# Mutating a helical minibinder against RGI02237

The starting design is a 73-residue minibinder that rests helices 1, 3 and 4 against its target, a protein from uncultured bacterium extrachromosomal DNA RGI02237.

Starting design: DNEEEEIRRILLKLIRGLERAFGGDGSYYERAKKAKSNEEIADIVFEFAMKVAHRMYPEDKEERLEFVKRLLQ

Target: MDQFVSQLQAHFDDLLTNGREIAVQVRIFDDGSGMSFEEEYDGIELSEIIDNWMNENTVNHRYSLQTATENRLNFTQVRIPLYDERGRAMDAKRFVNQLRKYLRAEPYKLTTKDSTRGLGMGIIVIGEK

The two are predicted to dock like this:
Amino acid sequence: MDQFVSQLQAHFDDLLTNGREIAVQVRIFDDGSGMSFEEEYDGIELSEIIDNWMNENTVNHRYSLQTATENRLNFTQVRIPLYDERGRAMDAKRFVNQLRKYLRAEPYKLTTKDSTRGLGMGIIVIGEK
Amino acid sequence: DNEEEEIRRILLKLIRGLERAFGGDGSYYERAKKAKSNEEIADIVFEFAMKVAHRMYPEDKEERLEFVKRLLQ
Repeated sequence: MDQFVSQLQAHFDDLLTNGREIAVQVRIFDDGSGMSFEEEYDGIELSEIIDNWMNENTVNHRYSLQTATENRLNFTQVRIPLYDERGRAMDAKRFVNQLRKYLRAEPYKLTTKDSTRGLGMGIIVIGEK
Repeated sequence: DNEEEEIRRILLKLIRGLERAFGGDGSYYERAKKAKSNEEIADIVFEFAMKVAHRMYPEDKEERLEFVKRLLQ
């Protein structure tokens, strides 16, 4: 019982210090165009653009790009803020919605849709109408 | 005699008590009952605490974090 209390407190302290942990998957819709994360915007590959965004929007820059292919990026152990700018609890859905809006805005203007898988995974699909 | 099940009962009592104390509608307790692990229940408890803290200290992030810390000790 004492060990349970200690583990629970350590878990809450981790969340308070390091943010909530989620996974994020970014995919490119297969429409036959051959689009890939190697597409460049002002000389920067889309994969790097997304990785830079993850670096700038995670708590203490904590995340891991576990796998990357020409049409999939799998981020794990992604530490997100406790609250969004409106003071609502941040979750996987809100976090990937922020990335979706970033990719839809100037200068990228990418067609994006977001979804979730359970409570701990956010998904973005690029190029789906 | 299952230590995991005893922990589950403690966490469920905690979220139910918190919702009663802070005027929740029971939805967090219902989510917690359907959770598949004690880690998930703990995350639900943490989420409710964050919601209450935001309601009490809407403009003071440091007070919110201190409130959550004290509430969940």

Binder helix 1 covers the target's M1, F4 and L8. Helix 3 lays F46 against target F12, L15, L16 and L82, makes polar contacts with H11 and R20, and reaches the loop carrying Y83 and G87. Helix 4 meets target F12, L16 and Y83. All structures and binding outcomes here are computed predictions, not measurements.

Each variant is compared with the working design, the best one so far. Mutations always refer to binder residues.

## R64→T

Q: Is R64→T a neutral change as far as binding goes?

A: No, it is predicted to be detrimental. R64, on helix 4, lies against target Y83, and the threonine variant has no reliable placement. A short, branched side chain may be unable to reach that ring.

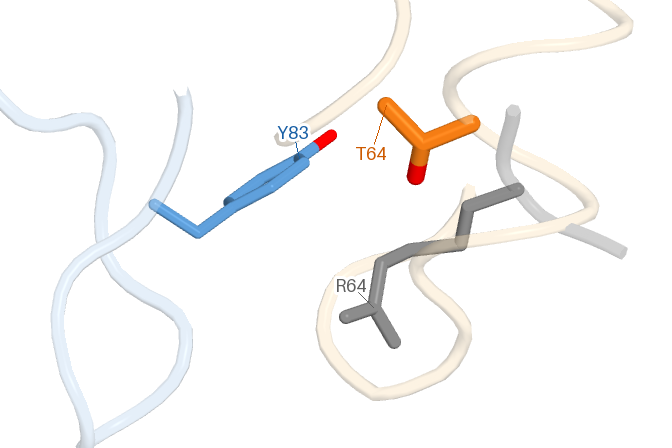
R64→T beside target Y83, with the old side chain gray, the new one orange and the target blue. Each close-up shows one of several predicted models, with close polar atoms joined by dashes; the discussion ignores those that don't recur across predictions.

## V68→F

Q: Is V68→F a gain-of-affinity substitution?

A: No, it reduces predicted affinity. V68, on helix 4, contacts target L16, whereas phenylalanine leaves the binding geometry uncertain. Both are hydrophobic, so the ring's bulk is the likelier problem.

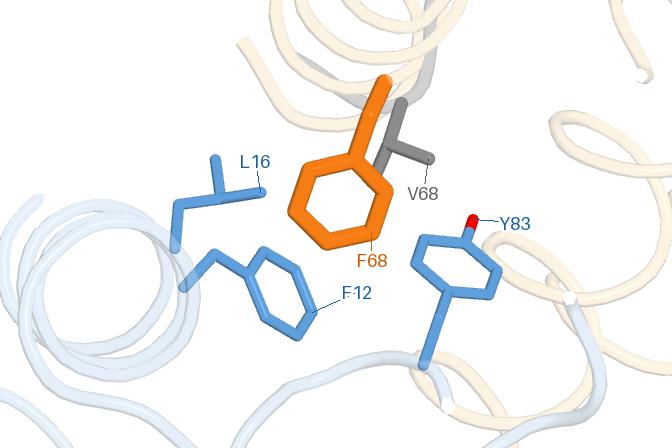
V68→F laid onto the earlier design's pose, with target F12, L16 and Y83.

## H54→F

Q: Does H54→F favor binding or disfavor it?

A: Disfavors it, by prediction. H54, on helix 3, sits against G87 in the target loop, and no dependable pose emerges with phenylalanine. A ring without polar atoms may be a poor partner for the loop's backbone.

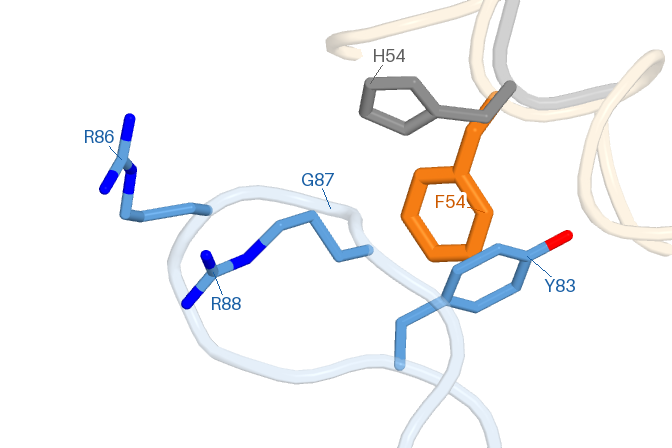
H54→F laid onto the earlier design's pose, with target Y83, R86, G87 and R88.

## I7→L + L72→F

Q: Would you estimate that I7→L + L72→F improves, impairs or maintains binding?

A: Likely impairs it, as modelled. I7 on helix 1 touches target F4, and L72 on helix 4 touches target F12. The variant cannot be placed with confidence, and this pairing does not show which mutation is responsible.

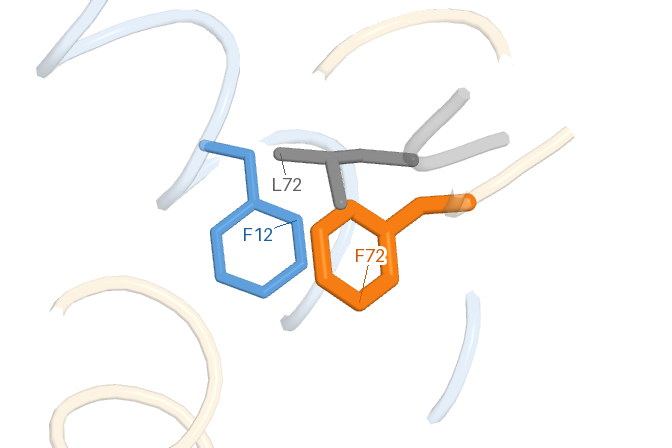
L72→F beside target F12.

## L11→F

Q: Is L11→F neutral for binding?

A: No, the computed effect is detrimental. L11, on helix 1, nestles against target F4 and L8, while the phenylalanine's contacts are unresolved. A larger, rigid ring may fit poorly there. The starting design remains the working design.

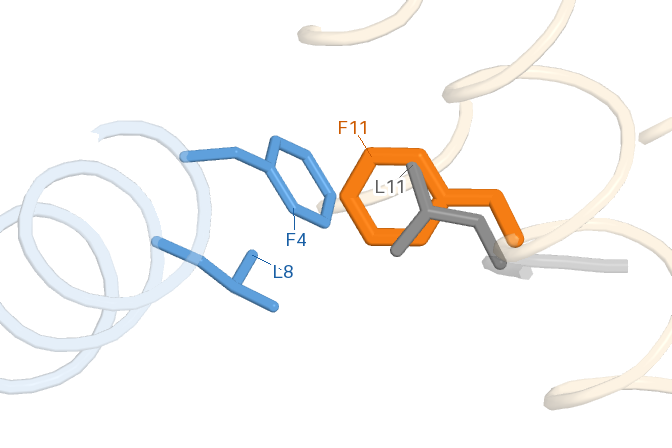
L11→F with target F4 and L8.

## I10→Y

Q: Is I10→Y a gain-of-affinity substitution?

A: Yes, predicted affinity improves. On helix 1, I10 contacts target M1, whereas tyrosine reaches target F4. Pairing aromatic rings plausibly gives a better hold on the target helix. Y10 is carried forward.

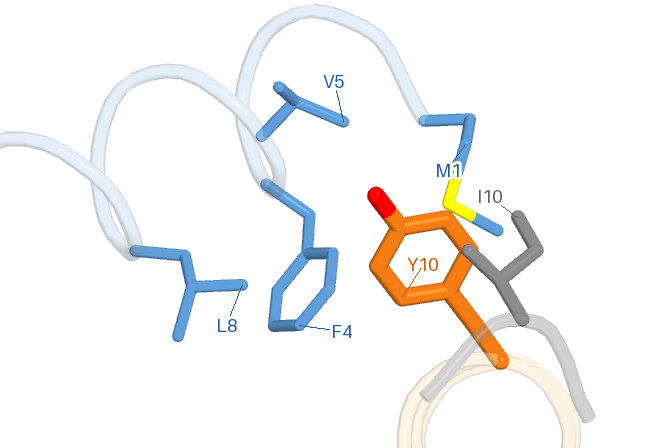
I10→Y with target M1, F4, V5 and L8.

## I7→A

Q: Does I7→A favor binding or disfavor it?

A: It is predicted to favor it. Alanine keeps isoleucine's contact with target F4, and the binder's Y10, one helical turn away, now also meets target M1, V5 and L8. The smaller side chain seems to give the tyrosine room to settle. A7 joins the working design.

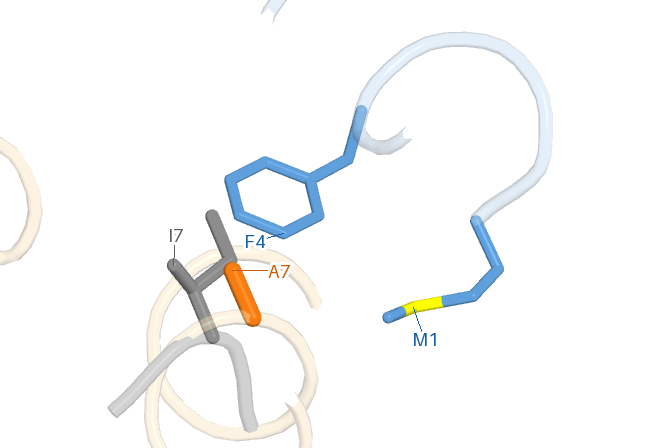
I7→A with target M1 and F4.

## L65→F + L72→W

Q: Is L65→F + L72→W likely to improve, impair or maintain binding?

A: It is expected to impair it severely. On helix 4 of the working design, L65 touches target Y83, while L72 touches target F12 and shares a backbone hydrogen bond with Q9. The variant has no reliable pose. The larger rings may crowd this face, though their effects cannot be separated.

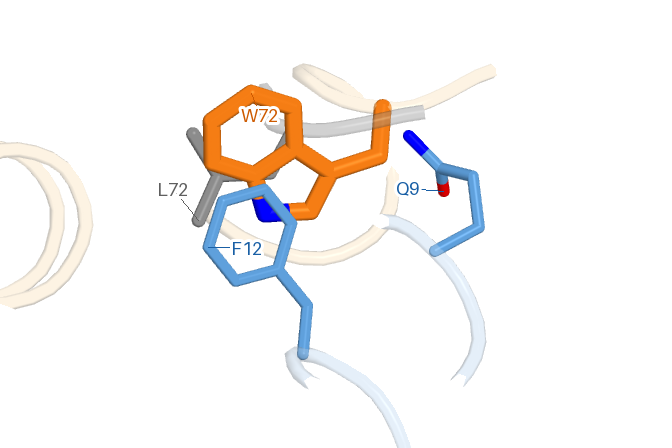
L72→W laid onto the earlier design's pose, with target Q9 and F12.

## A42→S + L72→I

Q: Is A42→S + L72→I a neutral change as far as binding goes?

A: No, it is predicted to be highly detrimental. A42, on helix 3, only grazes target L8, H11 and F12, while L72 engages target Q9 and F12. The variant's placement is uncertain. A hydroxyl near a hydrophobic patch, altered branching at position 72, or both could be responsible.

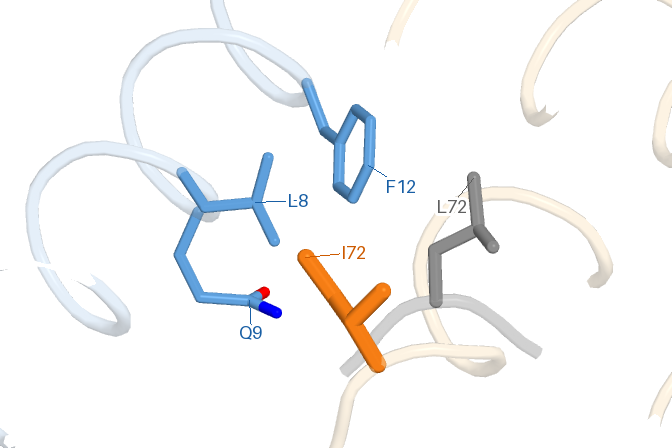
L72→I laid onto the earlier design's pose, with target L8, Q9 and F12.

## H54→Q

Q: Is H54→Q a gain-of-affinity substitution?

A: Yes, predicted affinity improves greatly. Histidine touches target G87 and hydrogen-bonds to its backbone. Glutamine instead lies along target R88 and bonds to the backbone of A89. Binder M50 and K51 also gain contact with A89, and binder E47 settles against target R20. The flexible amide appears to let helix 3 seat more closely. Q54 is kept.

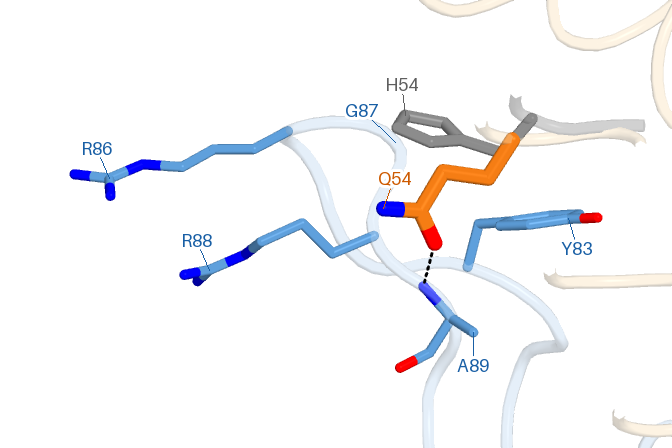
H54→Q with target Y83, R86, G87, R88 and A89.

## K69→R

Q: Does K69→R favor binding or disfavor it?

A: Disfavors it, as modelled. Both side chains rest on target L16 from helix 4. Elsewhere, binder E6 gains target M1, but binder V45 and E47 lose their packing against target F12 and R20, respectively. The charge is conserved, yet arginine's broader tip may shift the binder.

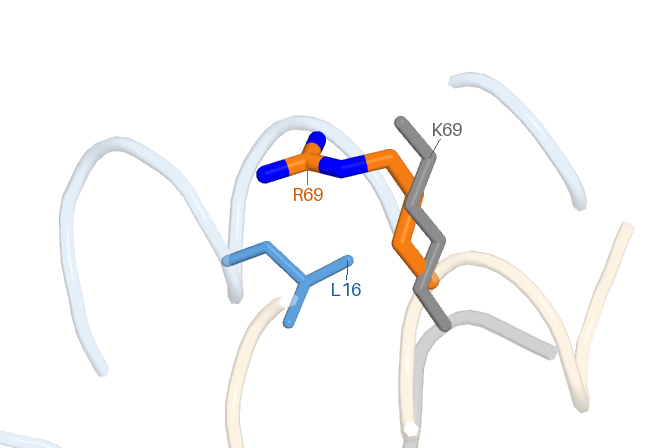
K69→R beside target L16.

## L11→N + V68→I

Q: Would you estimate that L11→N + V68→I improves, impairs or maintains binding?

A: Likely maintains it, by prediction. Where L11 contacts target F4 and L8, asparagine only brushes L8, and I68 keeps valine's contact with target L16. Binder E39 gains target H11, and Q54 moves from target R88 to Y83, while binder Y10 loses target M1 and K51 loses target A89. Gains and losses may cancel. The working design is unchanged.

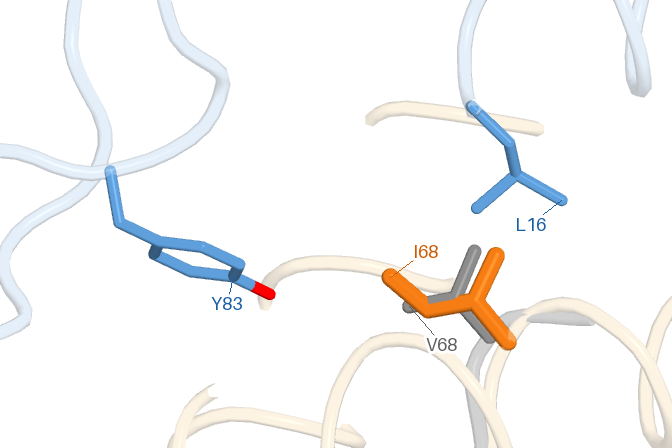
V68→I with target L16 and Y83.

## E30→A

Q: Is E30→A neutral for binding?

A: Yes, it is predicted to be about neutral. Position 30 lies on helix 2, where neither residue makes lasting contact with the target. Binder E47 loses its packing against target R20, at no evident cost. The mutation is not kept.

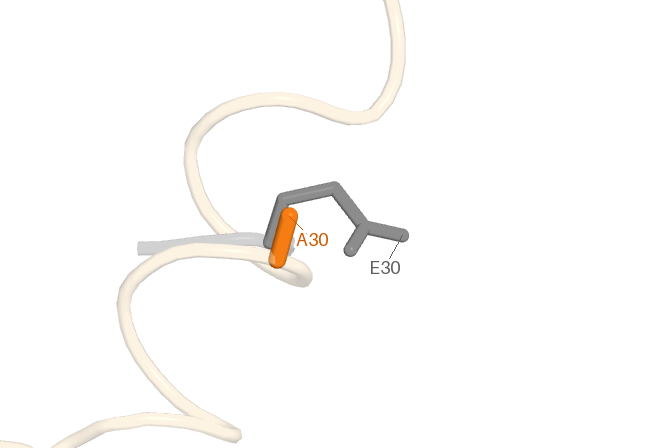
E30→A, with no target residue close enough to draw.

## L65→S

Q: Is L65→S a gain-of-affinity substitution?

A: No, it sharply reduces predicted affinity. Leucine leans on target Y83, whereas serine just skims target L16. Binder M50 and K51 also lose target A89, and E47 loses its packing against target R20. Leucine's hydrophobic bulk may help seat the neighboring helix as well as its own.

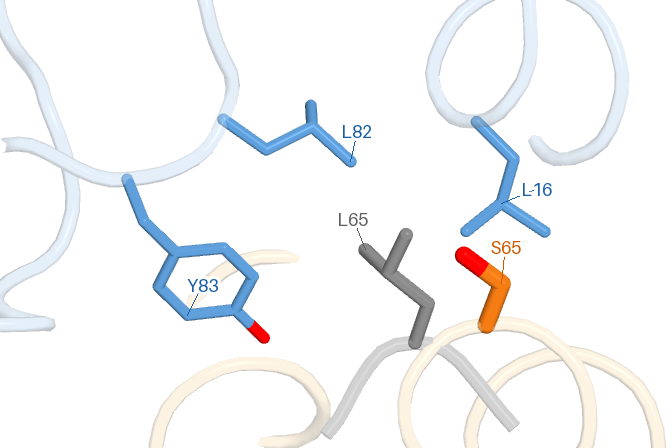
L65→S with target L16, L82 and Y83.

## D43→L

Q: Does D43→L favor binding or disfavor it?

A: It is computed to disfavor it strongly. D43, on helix 3, hydrogen-bonds to target H11, and the variant finds no trustworthy pose. Leucine's side chain cannot make that bond, which probably explains the drop.

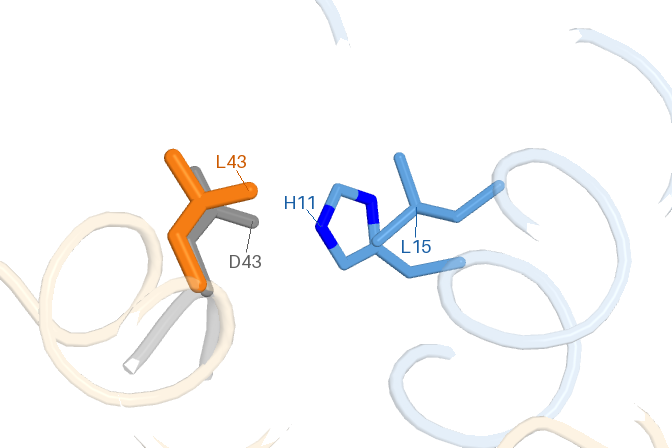
D43→L laid onto the earlier design's pose, with target H11 and L15.

## L72→F

Q: Is L72→F alone likely to improve, impair or maintain binding?

A: It is expected to impair it greatly. Phenylalanine retains the contacts with target Q9 and F12, and binder A42 and Q54 gain target F12 and G87, respectively. However, target R20 loses its packing with binder E47 and M50, along with its salt bridge to E47. The extra bulk may tilt helix 3 away from that arginine.

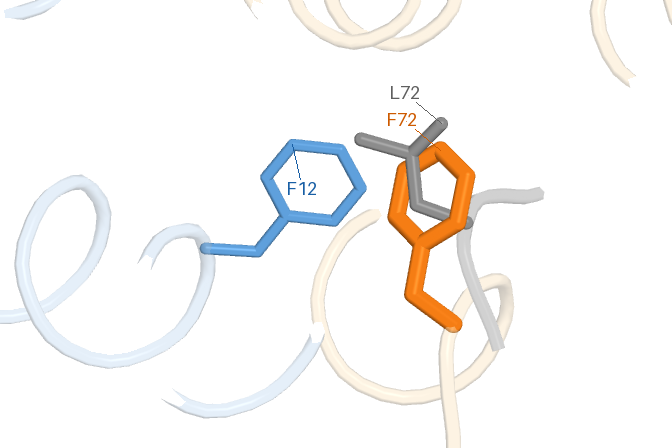
L72→F beside target F12.

## D43→N + V68→I

Q: Is D43→N + V68→I a neutral change as far as binding goes?

A: No, it is predicted to be beneficial. Asparagine preserves the hydrogen bond to target H11 without the charge, and isoleucine stays on target L16. Binder L65 gains L16 too, and Q54 trades target R88 for Y83, while binder E47 and K51 lose packing against target R20 and A89. Neither mutation is tried alone, so neither can take the credit. Both are kept.

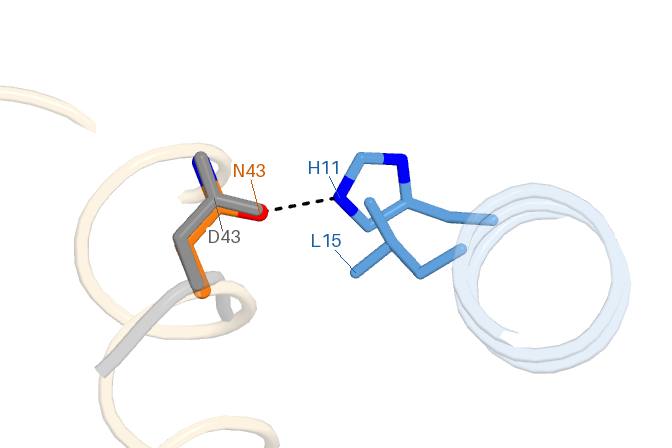
D43→N with target H11 and L15.

## The final design

The best design overall carries I7→A + I10→Y + D43→N + H54→Q + V68→I. Its interface is modelled with confidence, and its predicted binding is far better than that of the starting design.

Final design: DNEEEEARRYLLKLIRGLERAFGGDGSYYERAKKAKSNEEIANIVFEFAMKVAQRMYPEDKEERLEFIKRLLQ

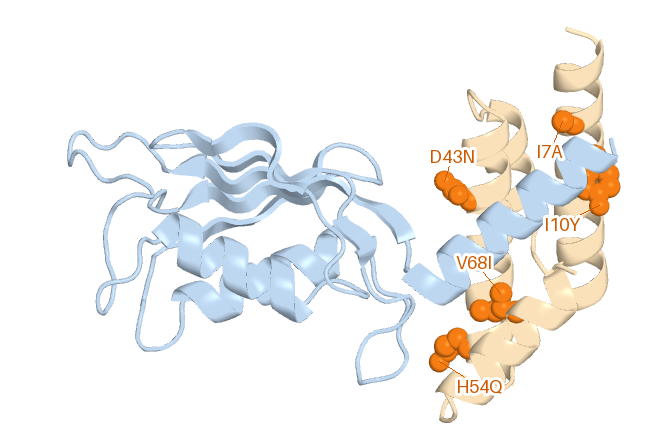
The final complex, with the target pale blue, the binder pale orange and the side chains that differ from the start as orange spheres.

## What this target wants from a binder

Over target M1, F4, V5 and L8, the predictions favor tyrosine at binder position 10 with a small alanine beside it at 7. Binder L11 shares this patch. Phenylalanine fares worse in its place, though asparagine is tolerated alongside V68→I.

Around target F12, L15 and L16, they favor closely sized hydrophobic side chains: leucine at binder positions 65 and 72, and valine or isoleucine at 68. Binder V45, F46 and M50 also carry the modelled interface, though no variant tests them. Binder R64 and K69, against target Y83 and L16, fare better than the replacements tried.

At the polar sites, the predictions favor asparagine or aspartate at binder position 43 to bond with target H11, glutamine at 54 against the target loop from Y83 to A89, and an intact salt bridge from binder E47 to target R20.

They argue against phenylalanine at binder positions 11, 54, 68 and 72, leucine at 43, and short polar side chains at 64 and 65. Even a conservative swap that keeps its own contacts can lower predicted binding, apparently by disturbing another helix.